# Editing a nanobody against a RimI-like enzyme

The target is the ribosomal protein S18 acetylase RimI-like enzyme from an unclassified Janthinobacterium.

Target sequence: MFLPDNLDSLHTYAAKLGSHALRCEAWVAQKLVGLIAIYCNDHGTRTAFISNVSVLPDWYNRGIATQLLARAIEEARLAGMHEIRLEVDQDNASAIGLYCKAGFGKVSGTAQSIFMQRCIRI

Starting nanobody, numbered sequentially along the chain: QVQLVESGGGLVQAGGSLRLSCTASGRTLDDYRMAWFRQAPGKEREFLATVRWSGGSTYYMDSVKGRFTISRDKGKNTVYLQMDSLKPEDTAVYYCTANDVTDALGEYWGQGTQVTVSS

The predicted pose of the binder on its target:
């Protein structure tokens, strides 16, 4: 794992103590610059859901979202999930490209947004 | 900032129904995803359902699919959770959330509303 100012780990947000949510966070010095929130609480379907993927605009195009996504996928695997779903706006070509490169494919959608999914190799 | 206020909780018998409301203020919601979570005493918080404000698309966890319905009313700036066929296992504090889908670490939570399902 890499962050620009020699930070060498992602920190799991404490909300895990009160929910099945897992927050993968990217920090530069004392500033939170990126976040993925993923929920792994559906043990019946073993499908995780990514509810938020965000990076501060000043930190775009530095690989932060890619690294956070890789970490979130691994955390879902460790939690016993077999697949991950997310929703992304149709006009967010950058995010769609990121998800495609990470192995997500479209499974449904509307004119405004699509749902994408990938399997998790056990 | 987005402020979220949940209402509609209460005591209901198993098999009954409740409708929760969550009214948002402070910002337009066009770039937001709204969601419902719950947390039972001594258990981890559980994601239930989400609706994308602008397009209205929804996603449900399997444990509530078919029993719970999330919807929104743009005119009232309100998101709803219709809960049918309630079970004692649905007893929890229910939370409304709003997450900015475009950028920033804009995640907002309401204070929660208690739902108690008696057997």
């Amino acid at each position: 794992m890499f962050l620009p100012d020699n930070l060498d780990s992602l920190h799991t947000y404490a909300a895990k103590l009160g929910s099945h949510a897992l927050r993968c966070e990217a920090w530069v010095a004392q500033k939170l610059v990126g976040l993925i929130a993923i929920y792994c609480n559906d043990h019946g379907t073993r499908t995780a859901f990514i509810s938020n993927v965000s990076v501060l605009p000043d930190w775009y195009n530095r690989g932060i979202a890619t690294q956070l996504l890789a970490r979130a996928i691994e955390e879902a695997r460790l939690a016993g999930m077999h697949e991950i779903r997310l929703e992304v706006d149709q006009d967010n070509a950058s995010a769609i490209g990121l998800y495609c490169k990470a192995g997500f494919g479209k499974v449904s959608g509307t004119a405004q947004s699509i749902f994408m999914q990938r399997c998790i190799r056990i | 900032q987005v402020q979220l206020v949940e209402s509609g909780g209460g005591l209901v018998q198993a098999g009954g129904s409740l409708r929760l409301s969550c009214t948002a203020s402070g910002r337009t919601l066009d770039d937001y995803r709204m969601a419902w979570f719950r947390q039972a005493p001594g258990k981890e918080r559980e994601f239930l359902a989400t609706v994308r404000w602008s397009g209205g698309s929804t996603y449900y966890m399997d444990s509530v699919k078919g029993r719970f319905t999330i919807s929104r009313d743009k005119g009232k700036n309100t998101v709803y959770l219709q809960m049918d066929s309630l079970k004692p296992e649905d007893t929890a504090v229910y939370y409304c959330t709003a997450n900015d889908v475009t950028d920033a670490l804009g995640e907002y939570w309401g204070q929660g509303t208690q739902v108690t399902v008696s057997s």

All structures here are computed, and every binding outcome is judged from those models rather than measured.

## Mutant 1: R33D+S57E+Y59E

Bearing R33D+S57E+Y59E, the binder is predicted to bind far less strongly. In the starting design, CDR1's R33 forms a salt bridge with target E87. In CDR2, S57 hydrogen-bonds to target E87 and S113, and Y59 rests against target F49, R85 and F115. The mutant has no reliable pose. Added negative charge near the target's E87 is a plausible cause, though no single edit can be blamed. The starting design remains the baseline.

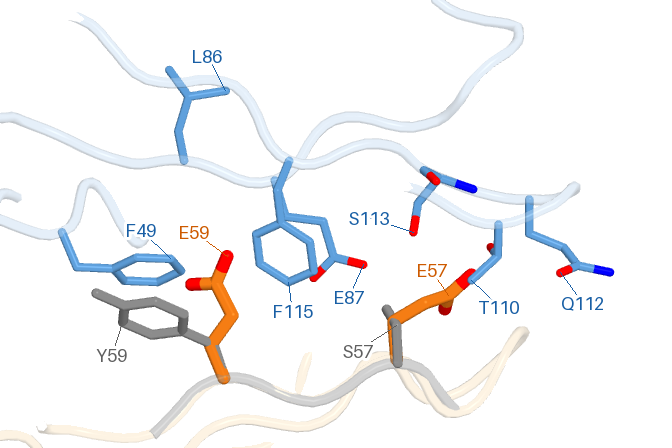
Y59E and S57E, overlaid on the earlier pose near target F49, E87, S113 and F115, with old side chains gray, new ones orange and target residues blue. In every panel, a dashed line is a polar contact in that particular model; a bond that most other predictions lack is treated as absent in the text.

## Mutant 2: R52L

So here's the deal with R52L: it is predicted to bind much worse. CDR2's R52 pairs with target D89, a salt bridge leucine cannot make, and the model no longer places the binder with confidence. This lone edit suggests that the charge pair is an anchor, so arginine stays.

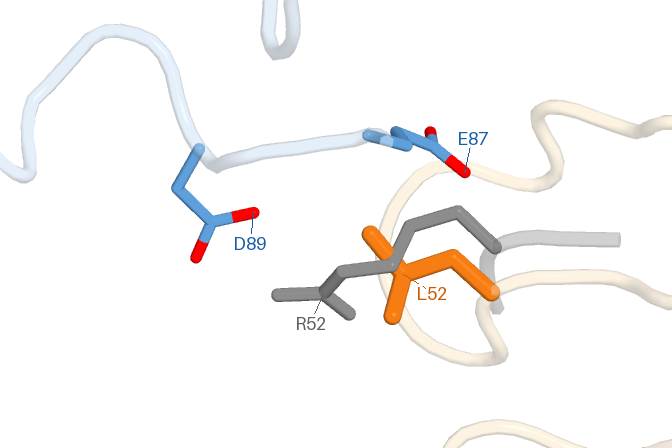
R52L beside target E87 and D89.

## Mutant 3: A104G

The A104G edit boosts predicted affinity. This CDR3 position hydrogen-bonds through its backbone to target S54 both before and after. The gains lie elsewhere: binder L105 now touches target S54 and L56, and binder S57 meets target F115. Glycine's flexibility may let the loop settle closer. A104G joins the baseline.

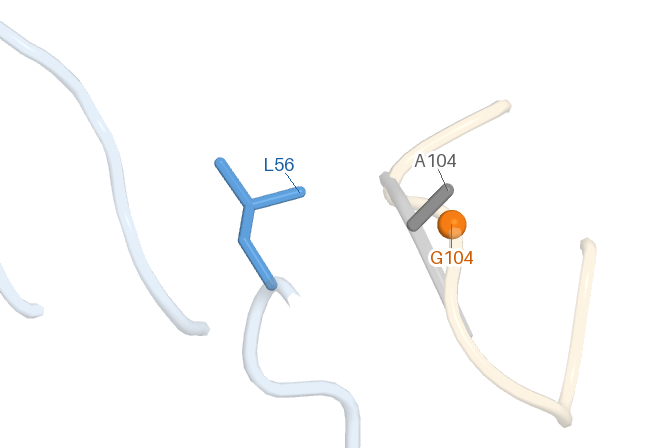
A104G near target L56.

## Mutant 4: E107Y

With E107Y, the binder is modelled to bind more tightly. CDR3 gives up a salt bridge to target R23 and gains a hydrogen bond to target Y39. Tyrosine offers a polar tip on a broad ring, which may suit this partly aromatic surface better than a charge does. E107Y is carried forward.

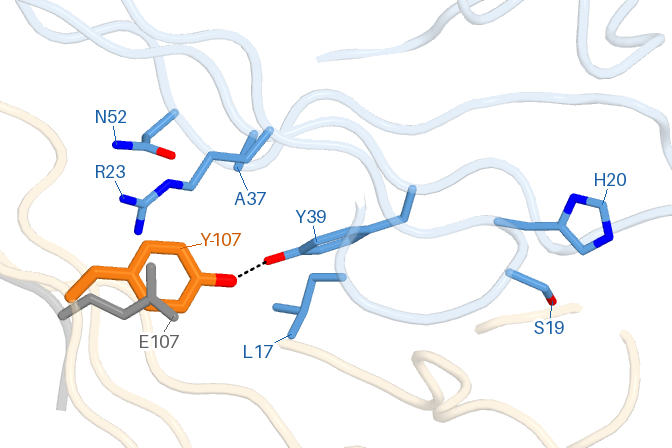
E107Y among target L17, R23, A37 and Y39.

## Mutant 5: L105V

Evaluated as a lone edit, L105V is predicted to bind about as strongly as the baseline. CDR3's L105 lies against target L32, V33, G34, L35, S54 and L56. The shorter valine loses V33 and S54 but reaches the rest, apparently enough in this setting. The baseline keeps leucine.

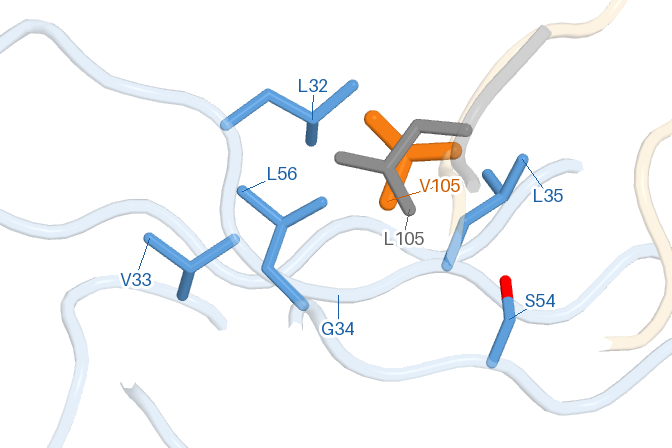
L105V against target L32, V33, G34, L35, S54 and L56.

## Mutant 6: S54M+D103M+Y107L

Bearing S54M+D103M+Y107L, the binder is expected to bind far more weakly. Its CDR2 position 54 has no lasting target contact either way, and CDR3 position 103 touches target P57 with either side chain. At binder position 107, leucine leans on target R23 and cannot hydrogen-bond to target Y39. That loss may contribute, but the edits are not separated, and all are dropped.

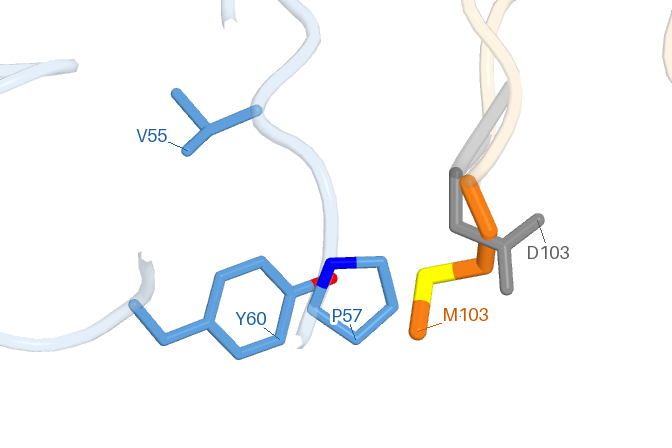
D103M near target V55, P57 and Y60.

## Mutant 7: D100T

For the D100T mutant, the prediction is better binding. The CDR3 backbone here keeps its hydrogen bond to target N52 but loses the one to target S54, while binder D103 slips off target P57. These contacts do not explain the gain. D100T enters the baseline.

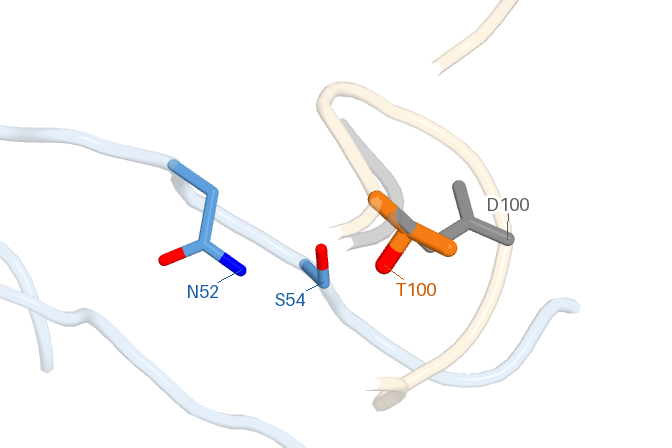
D100T beside target N52 and S54.

## Mutant 8: R52D+S57D+D103G

The R52D+S57D+D103G edits severely compromise predicted affinity. Before, binder R52 pairs with target D89, binder S57 contacts target E87 and F115, and binder D103 only grazes target Y60. Afterward, no dependable pose emerges. The new aspartates would face acidic residues and probably be repelled, and mutant 2 suggests that losing R52 could suffice. The baseline stands.

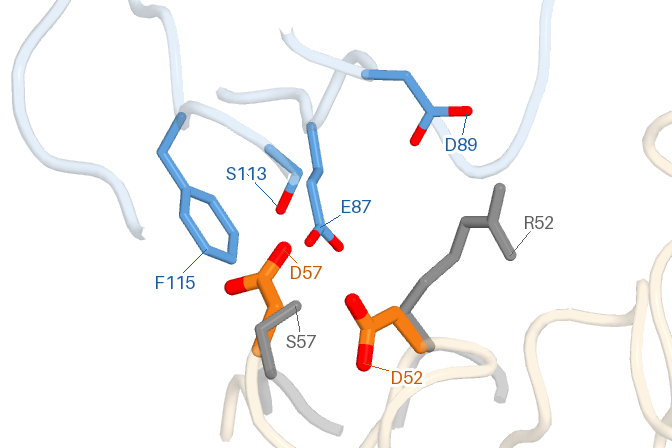
S57D and R52D, overlaid on the earlier pose near target E87, D89, S113 and F115.

## Mutant 9: R33K

With R33K, the binder appears far less tightly bound in the prediction. Besides its salt bridge to target E87, the baseline's R33 presses on target F49 and S51 and hydrogen-bonds to the S51 backbone. Lysine keeps the charge, yet the pose becomes uncertain. Arginine's flat guanidinium group, able to bond in several directions, seems to matter too. R33 is retained.

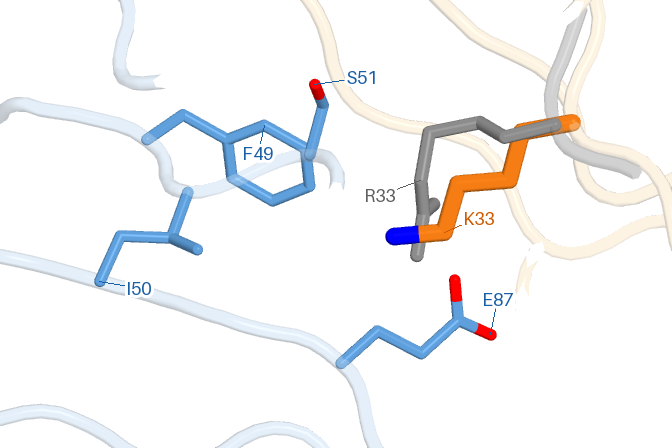
R33K among target F49, I50, S51 and E87.

## Mutant 10: T100E

Evaluated against the baseline, T100E is predicted to bind more weakly. Its backbone still bonds to target N52 and regains target S54, while binder V101 and D103 pick up target N52 and P57, respectively. However, binder Y107 loses its contact with target A37 and its hydrogen bond to target Y39. A shift in CDR3 may cost more than it gains here, and the baseline keeps threonine.

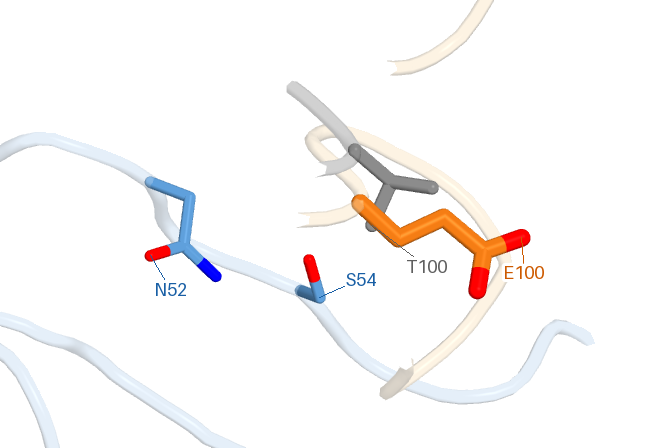
T100E beside target N52 and S54.

## Mutant 11: R52N+S57M+Y59I

Bearing R52N+S57M+Y59I, the binder has far lower predicted affinity and no trustworthy pose. Asparagine lacks the charge that binder R52 offers target D89, methionine cannot replace binder S57's hydrogen bond to target E87, and isoleucine lacks the ring that binder Y59 lays against target F49, R85 and F115. Losing R52 may again be enough. None of the edits is kept.

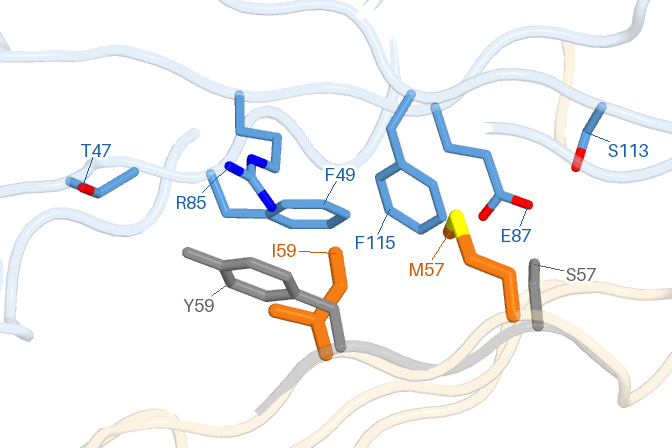
S57M and Y59I, overlaid on the earlier pose near target F49, R85, E87 and F115.

## Mutant 12: L105V

Here's the deal with L105V on the baseline that now carries D100T: it is predicted to bind worse. Where leucine covers target L32, G34, L35, S54 and L56, valine merely brushes L32. Binder N99 and Y107 gain contacts, but framework E44 loses target G18 and S19, and binder Y59 loses target R85. Compared with mutant 5, this suggests that tolerance for a shorter side chain depends on the rest of the loop. Leucine stays.

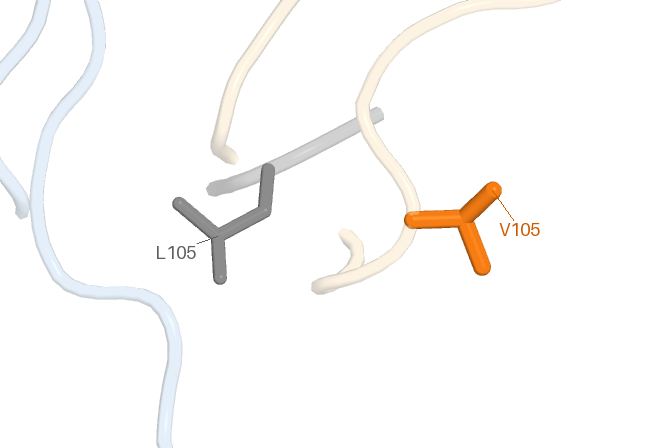
L105V, with the old binder overlaid on the new pose and no target residue close enough to draw.

## Mutant 13: V101F

The V101F edit sharply lowers predicted affinity. CDR3's V101 lightly touches target N52, V53 and S54, whereas phenylalanine spreads over target L32 through L35 and S54 through L56, largely the patch binder L105 uses. Despite some gains elsewhere, binder T100 loses its backbone bond to target N52, binder Y59 leaves target F115, and binder E44 leaves target G18. The ring probably crowds the loop and shifts the binder. V101 is retained.

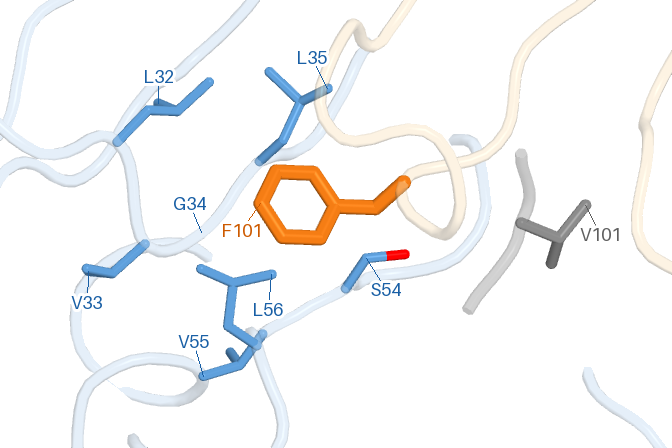
V101F near target L32 through L35 and S54 through L56, with the old binder overlaid on the new pose.

## Mutant 14: L105W

With L105W, the binder is modelled to bind much less tightly. Tryptophan covers leucine's patch and adds target V33. But binder G104 loses its backbone bond to target S54, binder Y107 leaves target A37, and binder E44 leaves target G18. The extra bulk likely displaces its neighbors, so a wider footprint need not mean a better fit. The baseline is unchanged.

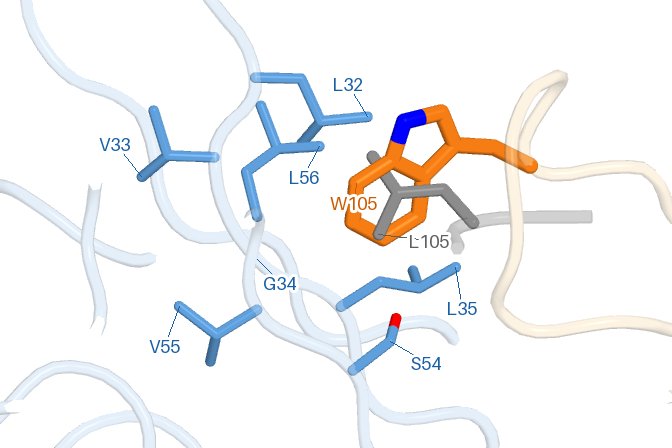
L105W against target L32, V33, G34, L35, S54 and L56.

## Mutant 15: G55N+Y59W+T100E

Evaluated together, G55N+Y59W+T100E give stronger predicted binding than the baseline. In CDR2, G55 only skims target Q112, while asparagine's amide hydrogen-bonds to target E87 and S113. Binder W59 keeps target F49 and R85 and trades F115 for T47. Binder E100 makes only faint contact with target N52 and S54, losing threonine's backbone bond to N52.

Elsewhere, binder F37, N99 and T102 gain contacts with target A21, N52 and V55, respectively, while binder E44 loses its G18 contact and its bond to the S19 backbone of the target. Since T100E alone is unfavorable, the CDR2 edits may outweigh it or change its effect, but neither can be credited individually. All three are carried forward.

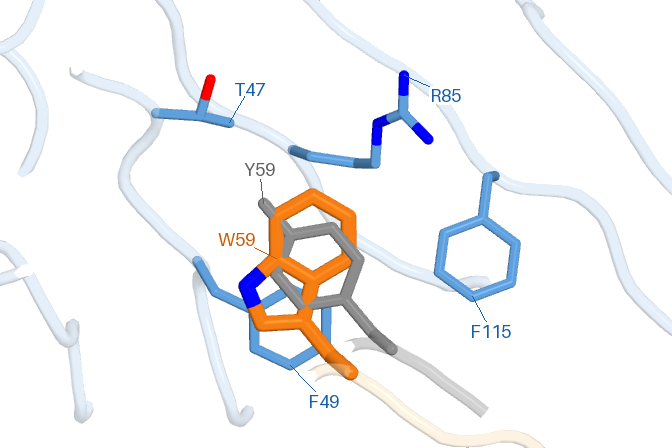
Y59W among target T47, F49, R85 and F115.

## The resulting design

Mutant 15 is the best design overall, with a confidently modelled interface and far better predicted binding than the start. Relative to the starting sequence, it carries G55N+Y59W+D100E+A104G+E107Y.

Final sequence: QVQLVESGGGLVQAGGSLRLSCTASGRTLDDYRMAWFRQAPGKEREFLATVRWSNGSTWYMDSVKGRFTISRDKGKNTVYLQMDSLKPEDTAVYYCTANEVTDGLGYYWGQGTQVTVSS

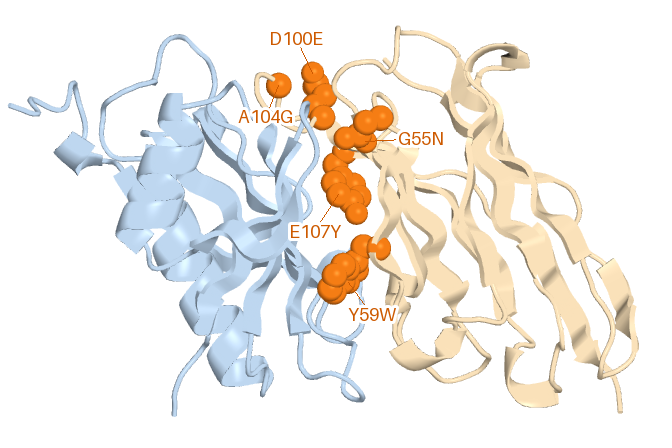
The whole final complex, with the target pale blue, the binder pale orange and side chains that differ from the start as orange spheres.

## What this target wants

The predictions favor arginines at binder positions 33 and 52, facing target E87 and D89. Around them, the best design uses neutral hydrogen-bonding side chains at 55 and 57 and an aromatic at 59 over target F49 and R85, although these positions are only tested in combination. Framework F37 and F47, never edited, rest against target Y39.

In CDR3, whose backbone bonds to target V53, S54 and V55, the models favor compact valine at 101, glycine at 104, leucine at 105 on the patch around target L32 and L56, and tyrosine at 107 reaching target Y39. Position 100 is less clear: threonine does best among lone edits, yet the best design carries glutamate.

The predictions argue against replacing either arginine, even with lysine at 33, against adding acidic side chains opposite target E87 and D89, and against forcing large aromatics into binder positions 101 or 105.